The target is a response regulatory domain-containing protein from Nitrospirota.

Target sequence: MAEKILVVDDELLILSVIEKALSKEGYKIIKARNMEEFIISLRQAPFNMLITDVYMDWNTADGIISEVKEVSPSIKVLCMSGSADKSKKYPFIEKPFKISDLRKKVRDILDELS

Starting nanobody, numbered sequentially along the chain: QVQLVESGGGLVQAGGSLRLSCAASGSGVSSLNRGWYRQAPGKQRDFLAVINPDGRAFYADSVKGRFTISRDNAKNTAYLQMNSLKVEDTAVYYCAASSGIAFLSGYWGQGTQVTVSS

All structures and changes in binding described here are computed, not measured.

Under Y59R, predicted binding to the target is far worse. The binder's Tyr59, in CDR2, only grazes target Glu36, yet with arginine in its place the complex cannot be modeled with confidence. So small a contact does not explain the loss, though the tyrosine may help support the nanobody's own structure. The starting design remains the current lead.

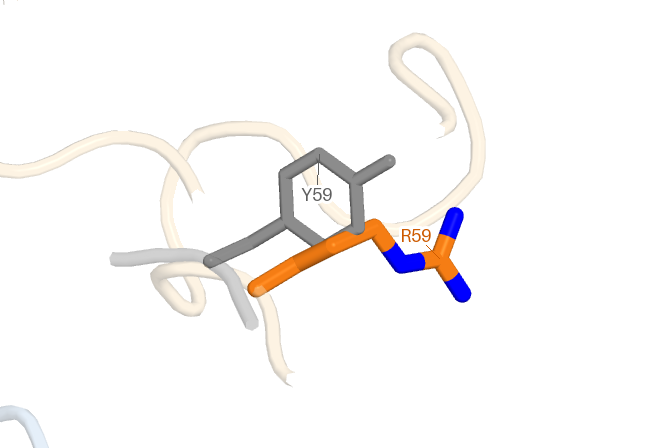
The Y59R site, with the old side chain in gray and the new one in orange; target residues, blue in these close-ups, are too distant to appear here. Throughout, dashed lines are the polar contacts of just the one model drawn; the text goes by what most predictions agree on, which may be fewer bonds.

The G100H/I101F variant is predicted to leave the binder better able to bind the target. In CDR3, Gly100 hardly reaches target Glu67, whereas histidine lies against Ser66, Glu67 and Glu70 and hydrogen-bonds to Ser66 and Glu70. Next door, Ile101 contacts target Met35, Phe38, Trp58 and Glu67; phenylalanine keeps Met35, Trp58 and the backbone hydrogen bond to Glu67. The larger side chains probably cover this surface more fully, but the variant cannot apportion credit between them. It becomes the current lead.

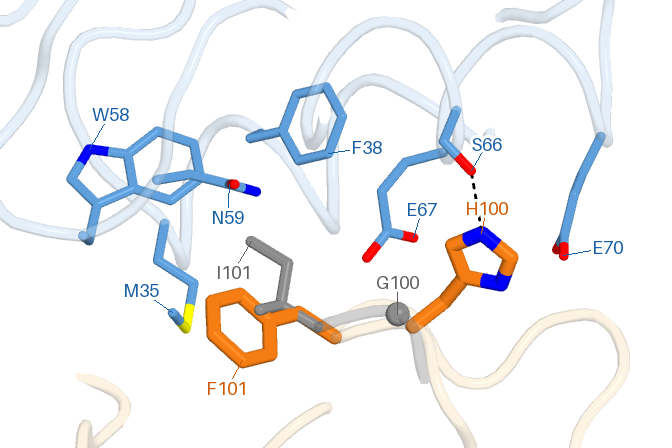
G100H and I101F with target Met35, Phe38, Trp58, Ser66, Glu67 and Glu70.

If S105F is applied to the current lead, binding is expected to stay about flat. Ser105, in CDR3, hydrogen-bonds to target Glu70, and phenylalanine can only rest against that residue. Elsewhere, binder Phe47 and Phe101 gain contacts, while binder Asp46 loses a salt bridge to target Arg43 and His100 loses its bond to Ser66. The serine's hydrogen bond appears replaceable, but the swap brings no advantage and is not kept.

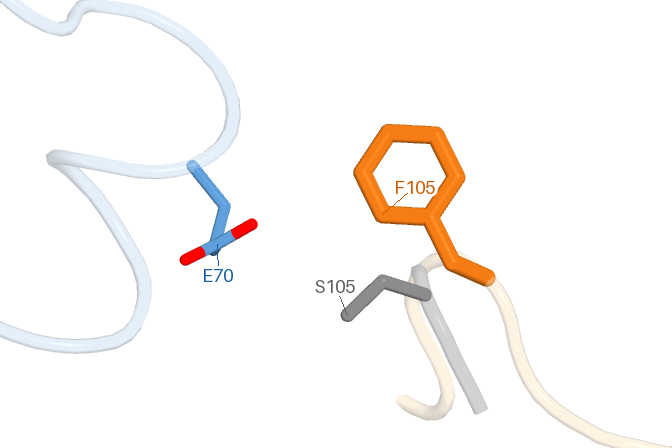
S105F beside target Glu70.

When F58M/A102H is modeled, the complex is severely destabilized. The binder's Phe58, in CDR2, sits against target Met35 and Trp58, and Ala102, in CDR3, hydrogen-bonds through its backbone to Glu67. The variant has no reliable bound arrangement from which to read new contacts. Methionine removes a flat ring, and histidine may crowd a place where the backbone approaches the target closely. Either could be responsible, and both are discarded.

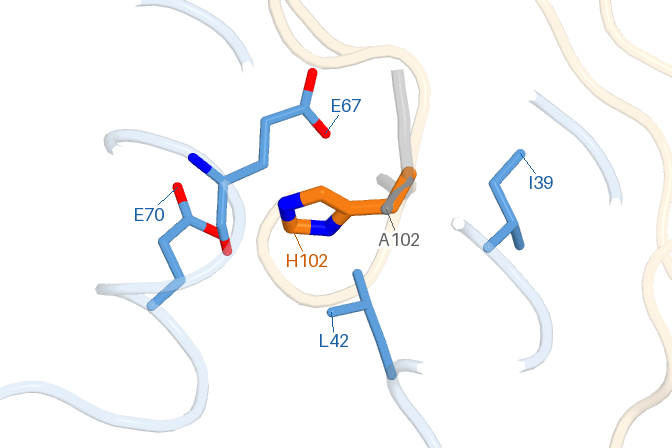
A102H, one mutation of the pair, with target Ile39, Leu42, Glu67 and Glu70.

If F58H is engineered into the current lead, the target is predicted to find it an essentially unchanged partner. Histidine meets target Met35 and Trp58 just as phenylalanine does. A smaller, more polar ring seems adequate here, perhaps because it still presents a flat face to these side chains. The lead retains Phe58.

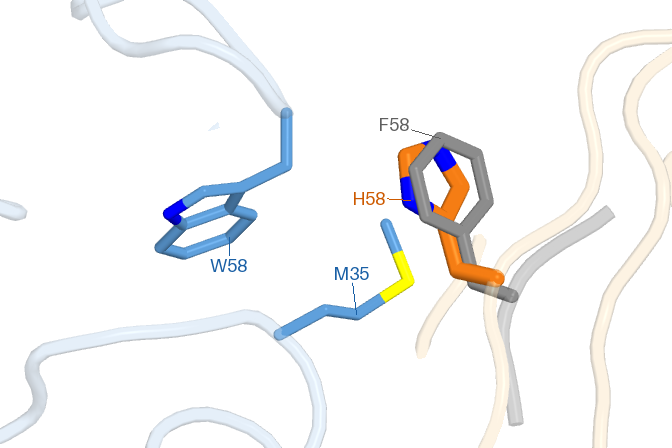
F58H with target Met35 and Trp58.

The model indicates that V50I/Y59K weakens the interface. Val50, in CDR2, touches target Met35, but the larger isoleucine makes no lasting contact with the target. Nor does lysine, which gives up the marginal contact of Tyr59 with Glu36. Either mutation could be at fault, although this is again an unfavorable result with a flexible, positive side chain replacing that tyrosine. Neither is carried forward.

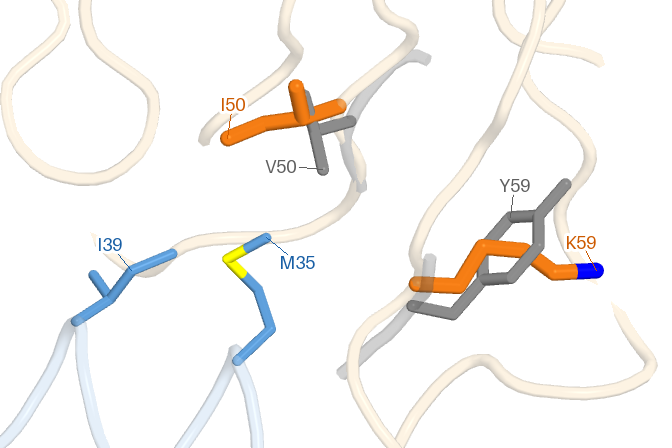
V50I and Y59K with target Met35 and Ile39.

Under H100R, computed binding is worse. Like histidine, arginine lies along target Glu67 and Glu70 and hydrogen-bonds to Ser66. It also bonds to the Ser66 backbone and forms a salt bridge with Glu70. These contacts look favorable and do not explain the decline. One possibility is that immobilizing a long side chain and stripping water from its charge costs more than the salt bridge returns. His100 stays.

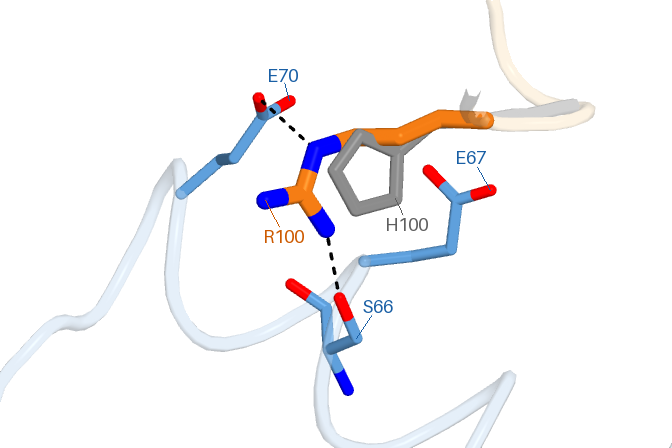
H100R with target Ser66, Glu67 and Glu70.

The F101Y variant is predicted to leave the binder about as able to bind as before. Tyrosine preserves the contact with target Met35 and the backbone hydrogen bond to Glu67, while exchanging target Trp58 for Asn59 as a neighbor. The site appears to accommodate the added hydroxyl without rewarding it, so the current lead keeps phenylalanine.

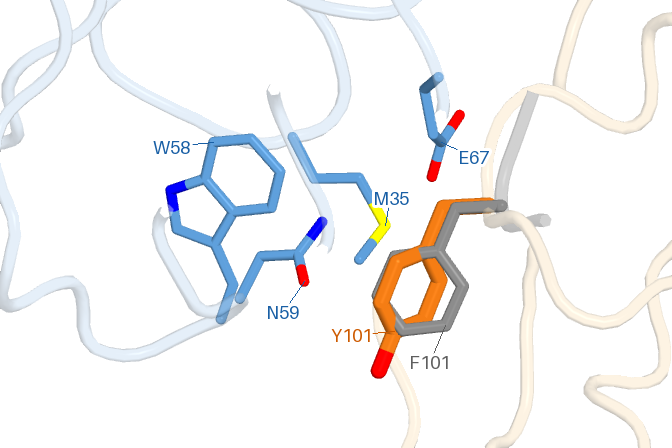
F101Y with target Met35, Trp58, Asn59 and Glu67.

If F58Y is applied, predicted binding holds roughly level. Tyrosine leans on target Met35 and Trp58, as phenylalanine and histidine do, and its hydroxyl adds no hydrogen bond to the target. The similar behavior of these residues suggests that the ring matters more than its polar groups. The current lead is unchanged.

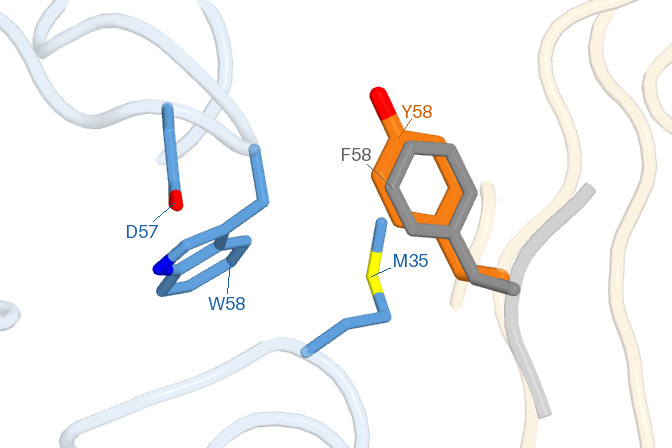
F58Y with target Met35, Asp57 and Trp58.

When L104P is modeled, the complex is destabilized. Leu104, in CDR3, makes a hydrophobic contact with target Leu42, which proline abandons in favor of Val71. Proline has a shorter reach, restricts the backbone and lacks an amide hydrogen, so it may both cover the patch poorly and strain the loop. The mutation is dropped.

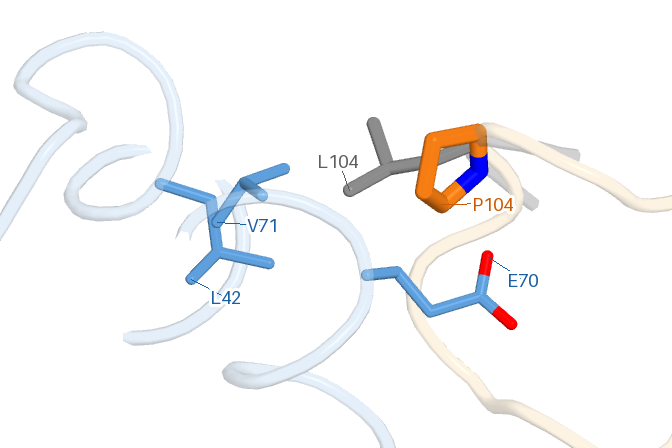
L104P with target Leu42, Glu70 and Val71.

With R56K/H100L engineered into the binder, the target is expected to find it much the same partner. In CDR2, lysine preserves the hydrogen bond from Arg56 to the backbone of target Asp57. Leucine at 100 still lies against Glu67 and Glu70, but cannot reproduce the hydrogen bonds of histidine. Unless the mutations offset each other, covering these glutamates may count for more than bonding to them. The pair is not adopted.

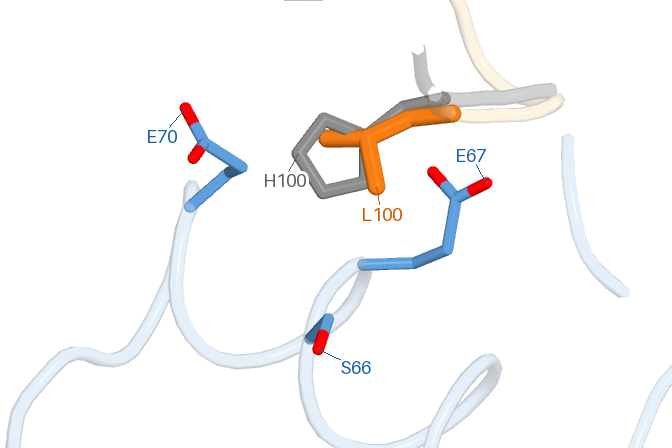
H100L, one mutation of the pair, with target Ser66, Glu67 and Glu70.

According to the model, L104Y leaves the strength of the interface about the same. Tyrosine keeps the leucine's contact with target Leu42 and extends to Val71. There is evidently room for a ring, but the wider reach yields no net gain, perhaps because a flat side chain fits these branched residues imperfectly. Leu104 remains in the current lead.

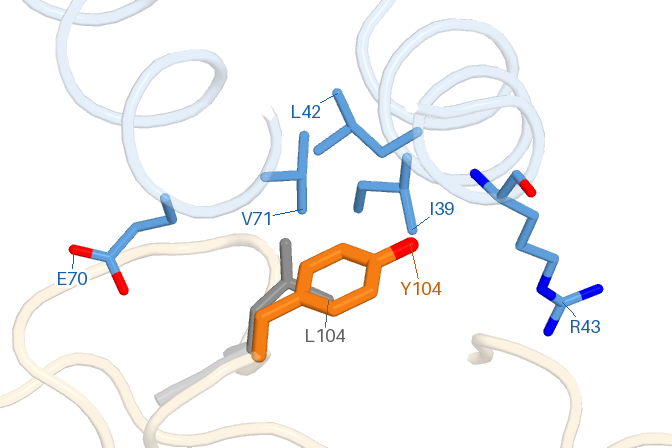
L104Y with target Ile39, Leu42, Arg43, Glu70 and Val71.

Under R56K alone, predicted binding is largely unaffected. Either positive side chain can donate a hydrogen bond to the backbone of target Asp57, and the only loss elsewhere is some packing between binder Gln44 and target Arg43. This neutral result suggests that H100L was also close to neutral in the earlier pair. Arg56 is retained.

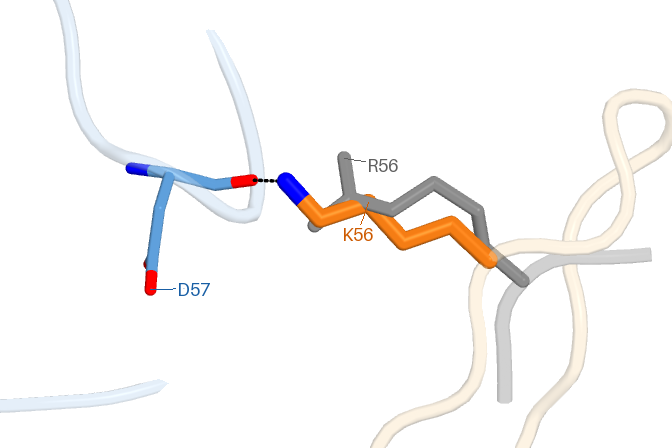
R56K beside target Asp57.

The L104I variant is predicted to make the binder better able to bind the target. Where leucine meets only target Leu42, isoleucine also reaches Glu70 and Val71. Binder Phe47 and Phe101 gain contacts, and the Asp46 salt bridge and the His100 bond to Ser66 lapse, but similar shifts accompany the neutral S105F. Since tyrosine also spans Leu42 and Val71 without benefit, the likely advantage is the fit of a compact side chain that branches close to the backbone. This variant becomes the current lead.

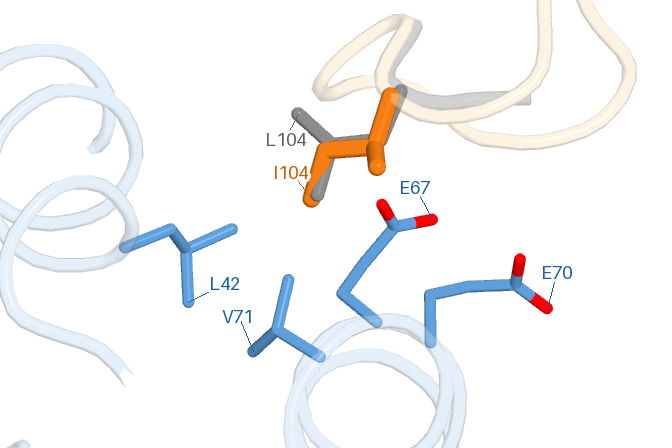
L104I with target Leu42, Glu67, Glu70 and Val71.

If F101L is applied to this lead, binding is expected to fall sharply. Phe101 here contacts target Met35, Phe38, Asn59 and Glu67. Leucine keeps the backbone hydrogen bond to Glu67, but packs only against Met35. Hydrophobic character alone appears insufficient, and the site probably needs a side chain shaped to span it. Phenylalanine stays.

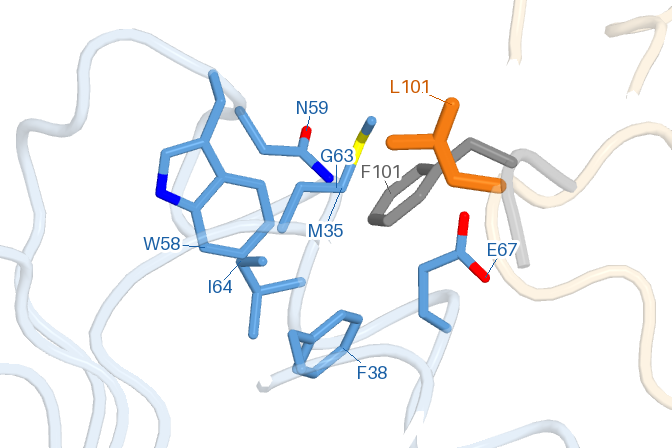
F101L with target Met35, Phe38, Trp58, Asn59 and Glu67.

When N52F is modeled, the complex is stabilized. Asn52, in CDR2, has no persistent contact with the target, whereas phenylalanine settles against Met35. Binder Phe101 also regains target Trp58, while Arg56 loses its hydrogen bond to Asp57. The flexible, nonpolar side chain of methionine pairs well with aromatic rings, and enclosing it more fully plausibly outweighs the lost bond. N52F joins the current lead.

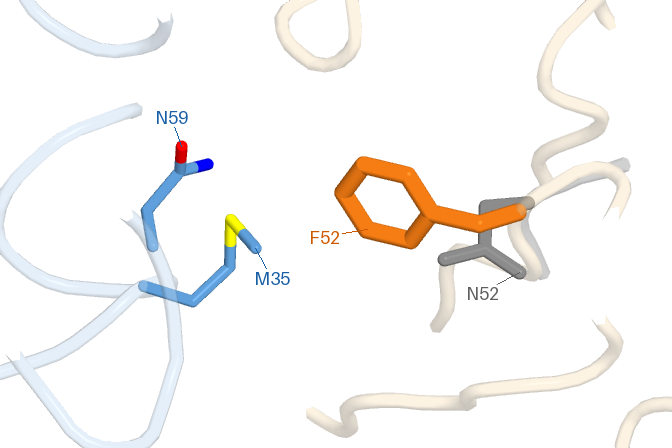
N52F with target Met35 and Asn59.

If F101I is engineered into the current lead, restoring the starting residue, the target is predicted to find it a looser partner. Isoleucine retains target Met35, Phe38, Trp58 and Glu67, along with the backbone hydrogen bond, but loses Asn59. Binder His100 meanwhile trades a hydrogen bond to Glu67 for one to Ser66. The broader ring probably fills the site better, which suggests that I101F contributed to the earlier gain with G100H. The reversion is not kept.

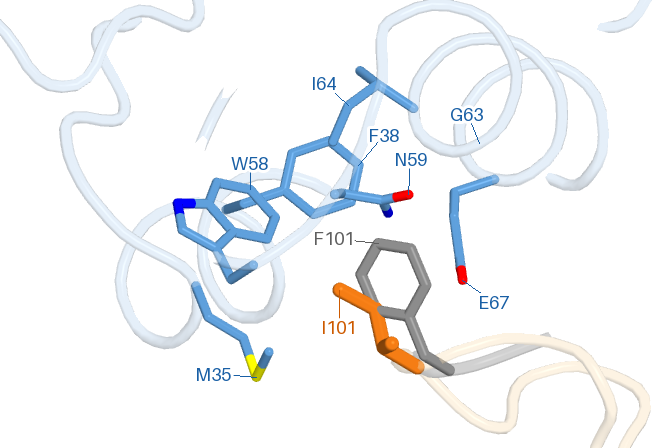
F101I with target Met35, Phe38, Trp58, Asn59 and Glu67.

The best design carries N52F, G100H, I101F and L104I. Its interface is modeled with confidence, and its predicted binding is far better than that of the starting nanobody.

Final sequence: QVQLVESGGGLVQAGGSLRLSCAASGSGVSSLNRGWYRQAPGKQRDFLAVIFPDGRAFYADSVKGRFTISRDNAKNTAYLQMNSLKVEDTAVYYCAASSHFAFISGYWGQGTQVTVSS

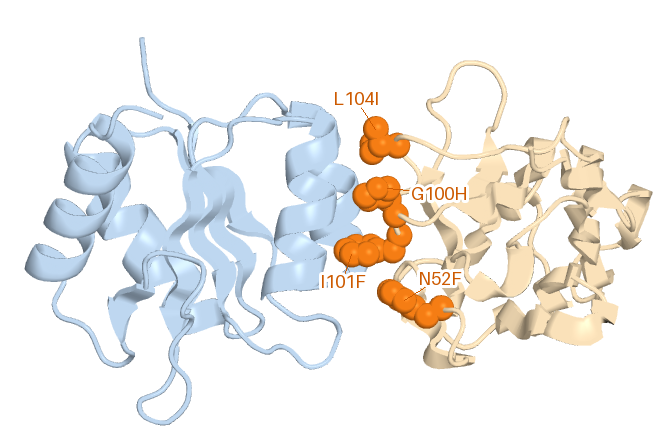
The final complex, with the target in pale blue, the binder in pale orange and the side chains that differ from the start as orange spheres.

For this target, the predictions favor a binder that surrounds Met35 and its neighbors with aromatic rings. Binder position 101 is central, with phenylalanine or tyrosine preferred. Phe52 and Val50 help enclose the methionine, and position 58 accepts phenylalanine, tyrosine or histidine against target Met35 and Trp58. At 104, isoleucine best suits the patch formed by target Leu42 and Val71.

Along target Glu67 and Glu70, the predictions favor a medium-sized residue at binder position 100, histidine or apparently leucine, with the backbone of 101 and 102 bonded to Glu67. Positions 56 and 105 tolerate the substitutions tried. The framework supplies further contacts, none tested by mutation: binder Gln44 and Arg45 bond to target Arg43, Phe47 rests against Glu36 and Ile39, and the Asp61 backbone bonds to Glu36 despite their like charges.

The changes to avoid, on these predictions, are leucine or isoleucine at 101, proline at 104, arginine at 100 despite its salt bridge, and arginine in place of Tyr59. F58M/A102H and V50I/Y59K are disfavored as pairs, with the individual causes unresolved. Overall, the modeled target rewards well-fitted nonpolar and aromatic surface more than added positive charge.